Changing a minibinder against a Chromobacterium tail fiber assembly protein

The target is a tail fiber assembly protein from Chromobacterium.

Target sequence: MEQQITEQLVAGFREAQLRELRQRRDVLLRACDWTQMADVVLTEEQKAAWQTYRKALRDLPETTVNLDKVAWPTAPTPSR

Starting binder sequence: SKEMIRILAKIILGLANIVFDLKAKIGNLADEAERSGDKEAKKILDEIRDLLYKAFDKIKEAIEAVKKLEEAENQ

In silico complex, binder last:
């Protein structure tokens, strides 16, 4: 039995958007994995900032209301 | 016809998946070029990313056109 064809098209498009968001999110998390190592030299304030950034990244698929306008968090600036 | 709409939707979704896959791959290459200090490669890859974003916008326009066609077919 036939569904609305464009409902399937829109759903497929949104699935692709979410897949791309997750792929990019994962790249950004890997780029800052160094901040989570036990022997990293960061202040407590810097560690907290990186943890906040990483949590925002992990939560992004759930917190993004409009997949056409993803609000990518800004990475903390290194010390100095 | 509904069959025409079905064919258009399949083509558009196939193109969307290709564009999203290319966007991801080009983004990864641009990140690698930046880490390696290859400024020329990074510039070219960013220009390709901009073109892919424009292609994404055109796909959204095509989806809207197919939605209008389906609405007209269902009246």
């Amino acid at each position: 039995m036939e569904q609305q064809i464009t409902e399937q098209l829109v759903a497929g498009f949104r699935e692709a958007q979410l897949r791309e968001l997750r792929q990019r999110r994962d790249v950004l998390l890997r780029a800052c994995d160094w901040t989570q190592m036990a022997d990293v030299v960061l202040t407590e304030e810097q560690k907290a900032a990186w943890q906040t950034y990483r949590k925002a990244l992990r939560d992004l698929p759930e917190t993004t209301v409009n997949l056409d306008k993803v609000a990518w968090p800004t990475a903390p600036t290194p010390s100095r | 016809s509904k069959e025409m709409i079905r064919i258009l939707a399949k083509i558009i979704l196939g193109l969307a998946n290709i564009v999203f896959d290319l966007k991801a791959k080009i983004g990864n290459l641009a990140d690698e070029a930046e880490r390696s200090g290859d400024k020329e490669a990074k510039k070219i890859l960013d220009e390709i990313r901009d073109l892919l974003y424009k292609a994404f916008d055109k796909i959204k326009e095509a989806i809207e056109a197919v939605k209008k066609l389906e609405e007209a077919e269902n009246q």

All structures and binding effects described here are predictions from computation, and none has been measured.

Trial 1 swaps in F20Y/D31Y, which is predicted to leave the binder weaker than the starting design, our first reference. Both positions lie in the binder's first helix. F20 rests against target F13, A16, Q17 and E20, while D31 only grazes target V27. The variant cannot be placed reliably on the target, so its contacts are unknown. Tyrosine's hydroxyl may be hard to accommodate at position 20, but either change could be responsible.

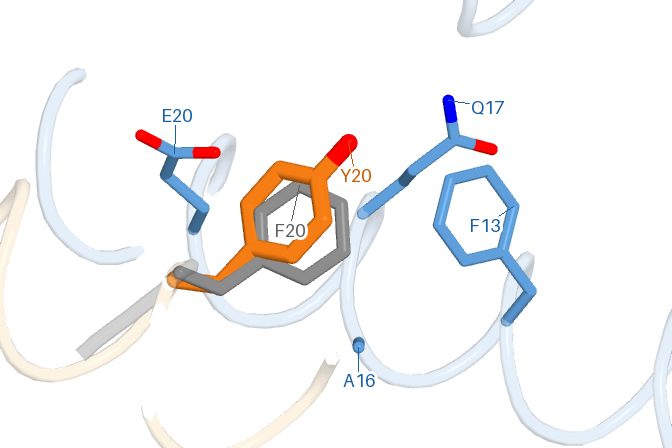
F20Y beside target F13, A16, Q17 and E20, with the old side chain in gray, the new one in orange and target residues in blue. Only one of the repeated predictions is pictured each time, with dashes for its possible hydrogen bonds; the text follows the consensus of the predictions, so the two can differ.

Trial 2 makes K2A/I5F, and the prediction, in a word, is worse. Near the start of the first helix, binder K2 brushes target E2 and I5, and binder I5 packs against the target's own I5. No dependable binding arrangement emerges after the changes. A phenyl ring may be too bulky here, although the loss of a positive charge near target E2 could also matter.

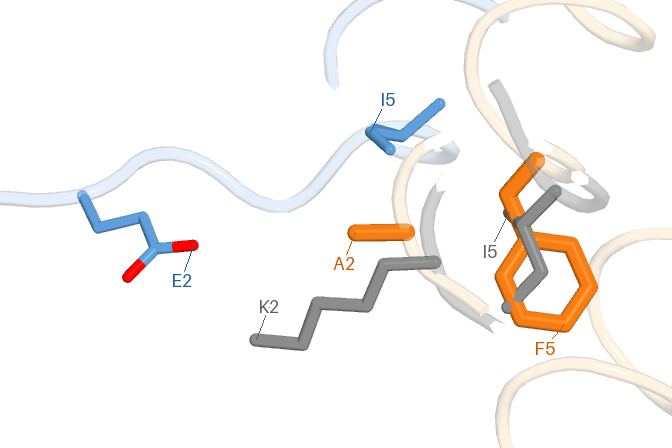
K2A/I5F with target E2 and I5.

Trial 3 tests R49E/V66Y on the target: probable impairment. In the second helix, binder R49 sits near the like charge of target R24, and binder V66 lightly touches target T6. Reversing the charge looks sensible on paper, yet the variant's position on the target is uncertain. The large tyrosine might mask a benefit from the glutamate, but a paired change cannot tell us.

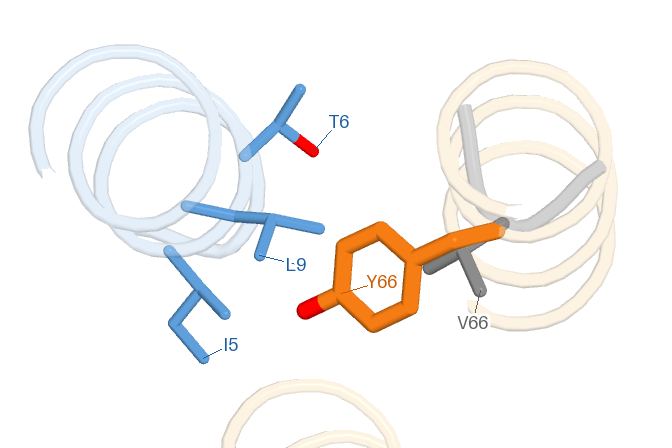
V66Y with target I5, T6 and L9.

Trial 4 brings in I5V/E70Q, and the binder is expected to hold the target less well. Binder E70, late in the second helix, hydrogen bonds to the backbone of target I5 and T6 and to the T6 side chain. Glutamine keeps the length but loses the charge that suits backbone NH groups near the start of a helix. Valine also trims the binder's contact residue at position 5. With no trustworthy model of the complex, the two effects cannot be separated.

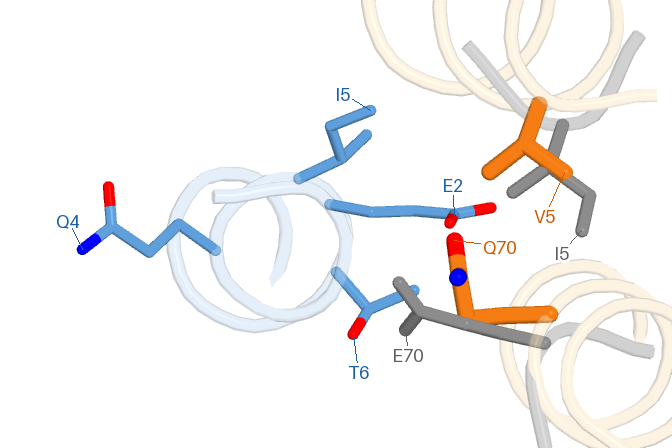
E70Q and I5V with target E2, Q4, I5 and T6.

Trial 5 makes I5T/K23M, and the computed verdict is far better. Binder T5 still packs against target I5, whereas M23 gives up the lysine's salt bridge to target E20 and only skims that residue. Elsewhere, binder A24 meets target Q23, V66 meets target L9, and E70 gains a hydrogen bond to the backbone of target Q4 while losing its packing against T6. The gain may come from a better seating of both helices, and neither change can be credited alone. Both are carried forward in the new reference.

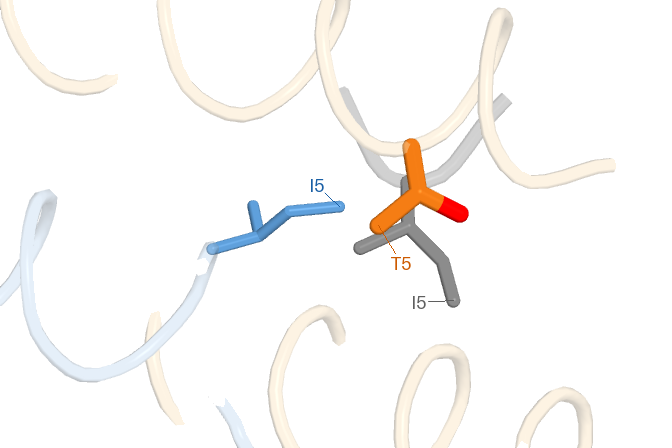
I5T with target I5.

Trial 6 tries E70F on the target: probable impairment, and a large one. In the reference, binder E70 hydrogen bonds to the backbone of target Q4, I5 and T6, as well as to the T6 side chain. Phenylalanine can make none of these bonds, and the variant finds no convincing placement. This single change suggests that the polar anchor is central to the interface.

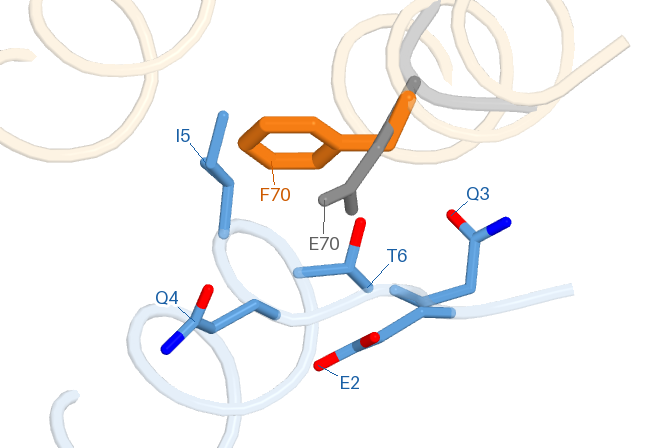
E70F laid onto the earlier design's pose, with target E2, Q3, Q4, I5 and T6.

Trial 7 swaps in I63L, which should leave a much weaker binder, according to the prediction. Binder I63, in the second helix, packs against target L9 and F13. Leucine is just as large and hydrophobic but branches farther from the backbone, and with it the binding geometry becomes uncertain. The patch seems to care about shape as well as greasiness.

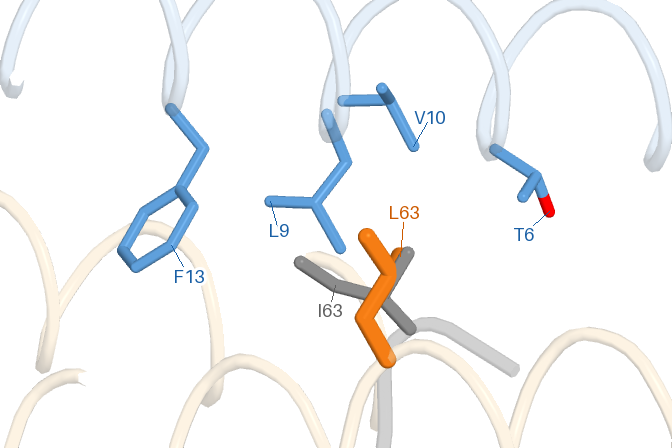
I63L with target T6, L9, V10 and F13.

Trial 8 makes N74H, for which the one-word forecast is worse. At the end of the second helix, binder N74 touches target M1 and hydrogen bonds to the backbone of target E2. Histidine keeps no lasting contact, and binder E70 also loses its packing on target Q3 and its bond to the Q4 backbone. The small amide may help hold the target's N-terminal stretch within reach of E70.

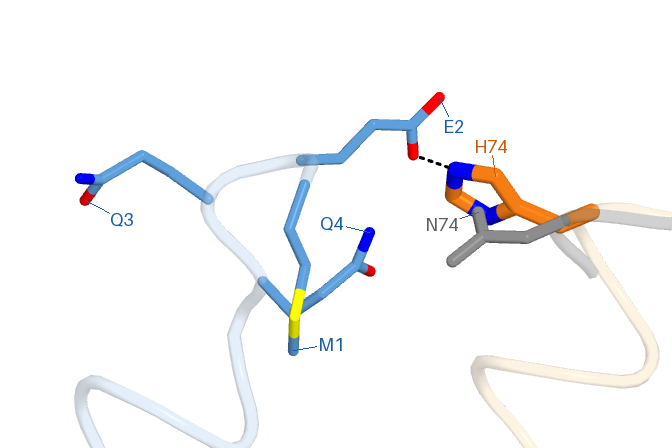
N74H with target M1, E2, Q3 and Q4.

Trial 9 puts N17L/E70Y against the target: probable severe impairment. Binder N17, in the first helix, hydrogen bonds to target R19, which a leucine side chain cannot do. Tyrosine replaces the compact carboxylate of binder E70 with a bulky ring, and no reliable complex results. Given trial 6, losing E70 may be explanation enough, so we learn little about N17.

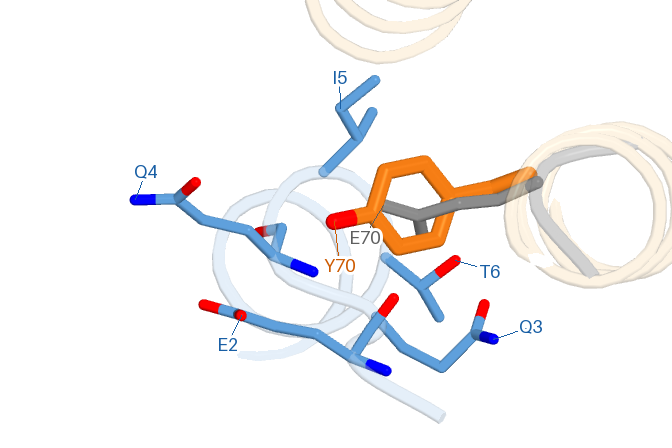
E70Y laid onto the earlier design's pose, with target E2, Q3, Q4, I5 and T6.

Trial 10 introduces A9L/I63Q, which is modelled as binding far more weakly. Binder A9 and I63 approach target L9 from different helices, and I63 also meets target F13. The variant has no well-defined position on the target. Leucine may crowd a space that fits alanine, while glutamine brings a polar amide to a hydrophobic patch, and either could spoil the fit.

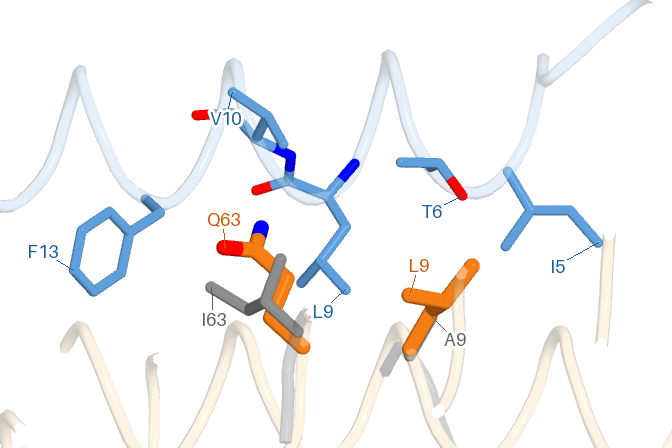
I63Q and A9L laid onto the earlier design's pose, with target I5, T6, L9, V10 and F13.

Trial 11 makes Q75V, and the predicted result comes down to one word: worse. Q75, the binder's last residue, hardly reaches target M1, and valine makes no persistent contact. Binder K2 gains a salt bridge to target E2, but binder N74 loses its hydrogen bond to that residue's backbone. As in trial 8, disturbing this bond accompanies a setback, though the link is only an inference.

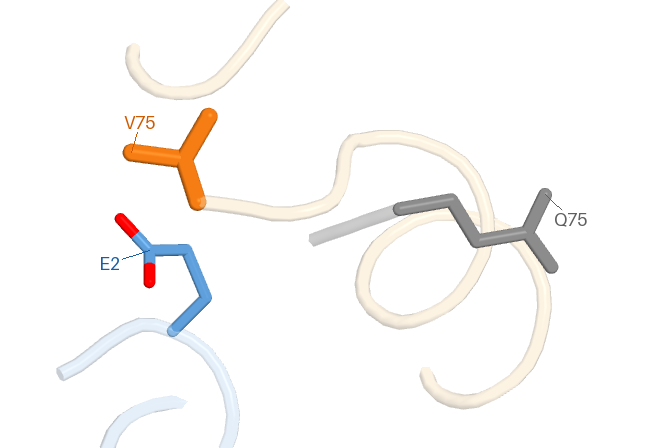
Q75V with target E2, the old binder laid onto the new pose.

Trial 12 tests D21N/E70D on the target: a large impairment is likely. Binder D21, in the first helix, forms a salt bridge with target R19, and asparagine removes the charge it needs. Aspartate at binder position 70 keeps its charge but is one carbon shorter, perhaps too short to reach the target backbone. The model cannot settle on a placement, and the cost of each change stays unknown.

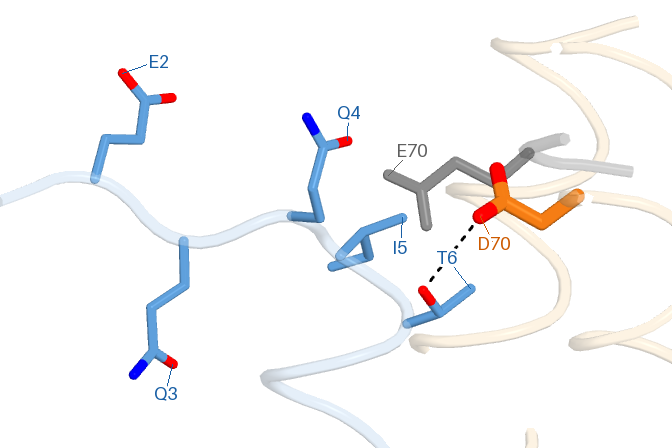
E70D with target E2, Q3, Q4, I5 and T6.

Trial 13 swaps in F56K, which is predicted to make the binder stronger. Binder F56, in the second helix, packs against target F13. Lysine keeps that contact and adds a salt bridge to target D68, which already pairs with binder K60. Binder M23 also settles against target E20, while A9 loses touch with target L9. Lysine probably suits this spot because its hydrocarbon stem can lie along the ring while its charged tip reaches the acid. The reference now carries I5T/K23M/F56K.

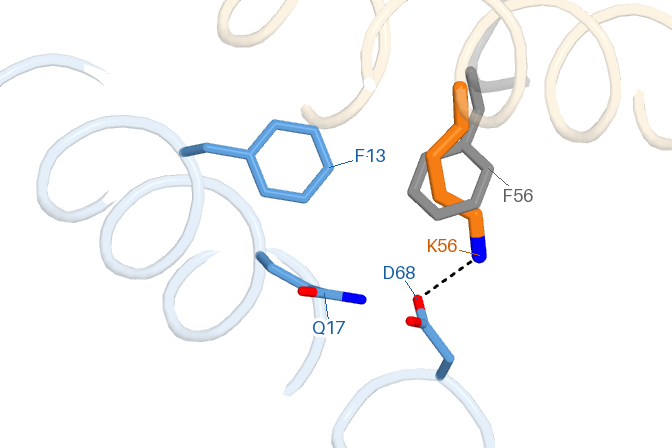
F56K with target F13, Q17 and D68.

Trial 14 makes A16R/F20M, and the computed summary is much worse. Binder A16 sits against target F13, and binder F20, a turn farther along, spans target F13, A16, Q17 and E20. The variant yields no credible arrangement. Arginine may be too large for the alanine's space, and flexible methionine may be a poor substitute for a flat ring, but neither is tested alone.

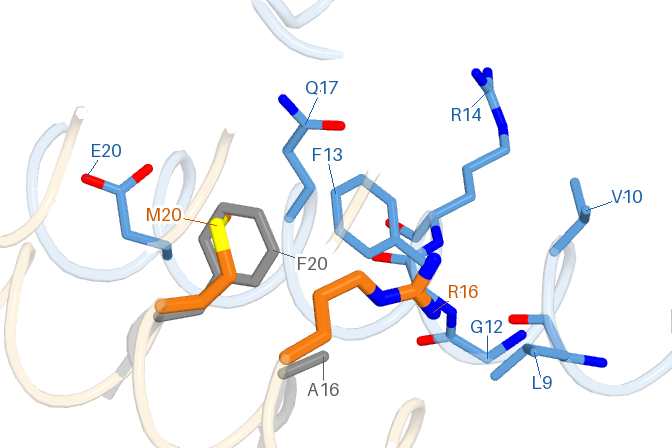
F20M and A16R laid onto the earlier design's pose, with target residues including G12, F13, Q17 and E20.

Trial 15 tries M23A on the target: probable impairment. Binder M23 packs against target E20, which alanine scarcely reaches. Binder K56 switches to a salt bridge with E20 and abandons target F13 and D68, while binder E70 regains packing against target T6. Methionine's length may matter both for its own contact and for keeping K56 directed toward D68.

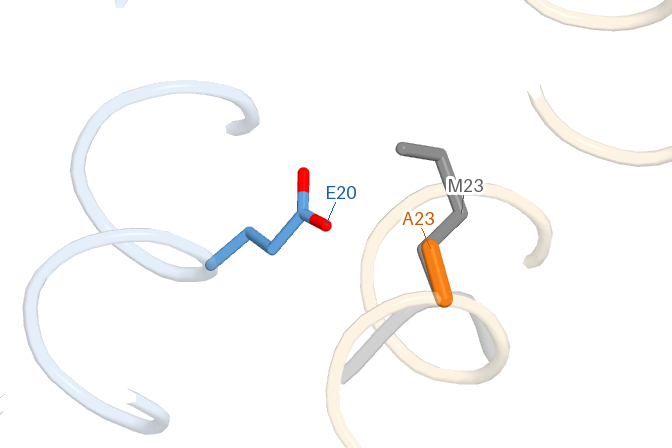
M23A with target E20.

Trial 16 substitutes D31T/K58L, and the expected result is a weaker binder. Binder D31 makes only glancing contact with target R24, and threonine forms a hydrogen bond to it. Position 58, in the binder's second helix, stays out of regular contact as either lysine or leucine. The contacts do not explain the decline, and they show that a new hydrogen bond need not mean a better design.

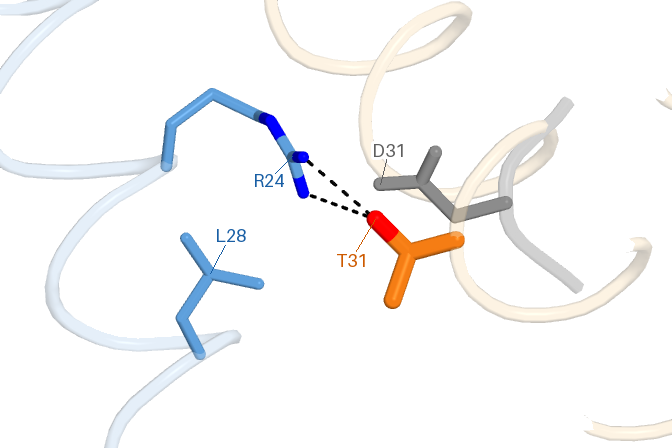
D31T with target R24 and L28.

Trial 17 makes K60A, and the prediction, put briefly, is worse. Binder K60, a turn beyond K56, packs against target F13 and forms a salt bridge with target D68. Alanine does neither. Although K56 is still present, it apparently cannot make up for the loss, which argues for keeping both lysines.

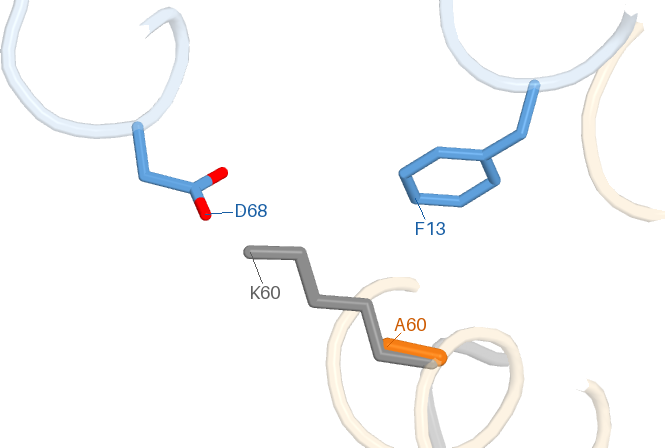
K60A with target F13 and D68.

Trial 18 tests F20H/I63L on the target: probable major impairment. Binder H20 still packs against target A16 and Q17 and now hydrogen bonds to target E20, but it loses the phenylalanine's contact with target F13. Binder L63 keeps target L9 and exchanges F13 for V10, while binder N28 gains contact with target R24. Both changed residues thus let go of F13, a plausible cause of the drop. I63L was already costly alone, so the histidine's share is unclear.

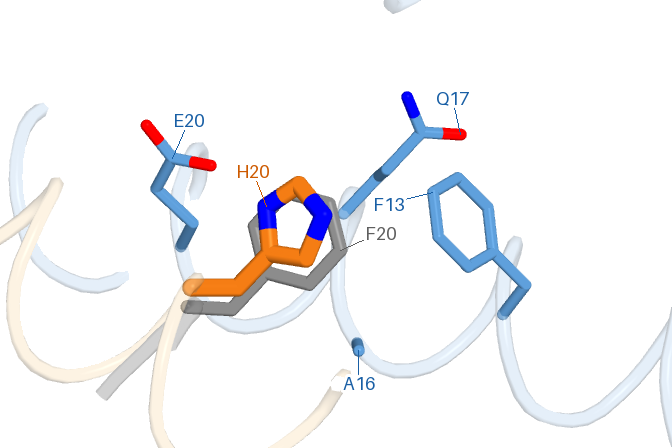
F20H with target F13, A16, Q17 and E20.

The best design overall is the one from trial 13, carrying I5T/K23M/F56K. It is predicted to bind far better than the start, with a confidently modelled interface.

Final binder sequence: SKEMTRILAKIILGLANIVFDLMAKIGNLADEAERSGDKEAKKILDEIRDLLYKAKDKIKEAIEAVKKLEEAENQ

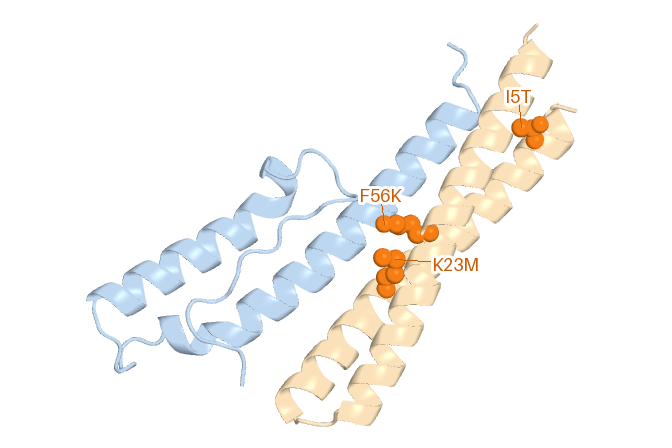
The whole final complex, with the target in pale blue, the binder in pale orange and the side chains that differ from the start as orange spheres.

For this target, the predictions favor close hydrophobic packing around its L9 and F13. Binder I12, I63 and V66 cover L9, while A16, F20, I59 and I63 surround F13. Isoleucine at 63 is preferred even over leucine. Keeping phenylalanine at 20 and alanines at 9 and 16 also looks prudent, though that evidence comes from paired changes.

Around this core, the predictions favor glutamate at binder position 70 to hydrogen bond with the backbone at the start of the target's helix, and lysines at 56 and 60 to touch target F13 and pair with D68. Methionine at 23 does better than alanine beside target E20, and it arrives together with threonine at 5, which packs against target I5. Binder N74 and Q75 are best left in place, and N17 supplies a hydrogen bond to target R19. The things to avoid are replacing E70, shortening M23 or K60 to alanine, and trading away contact with target F13 for a polar bond at the edge.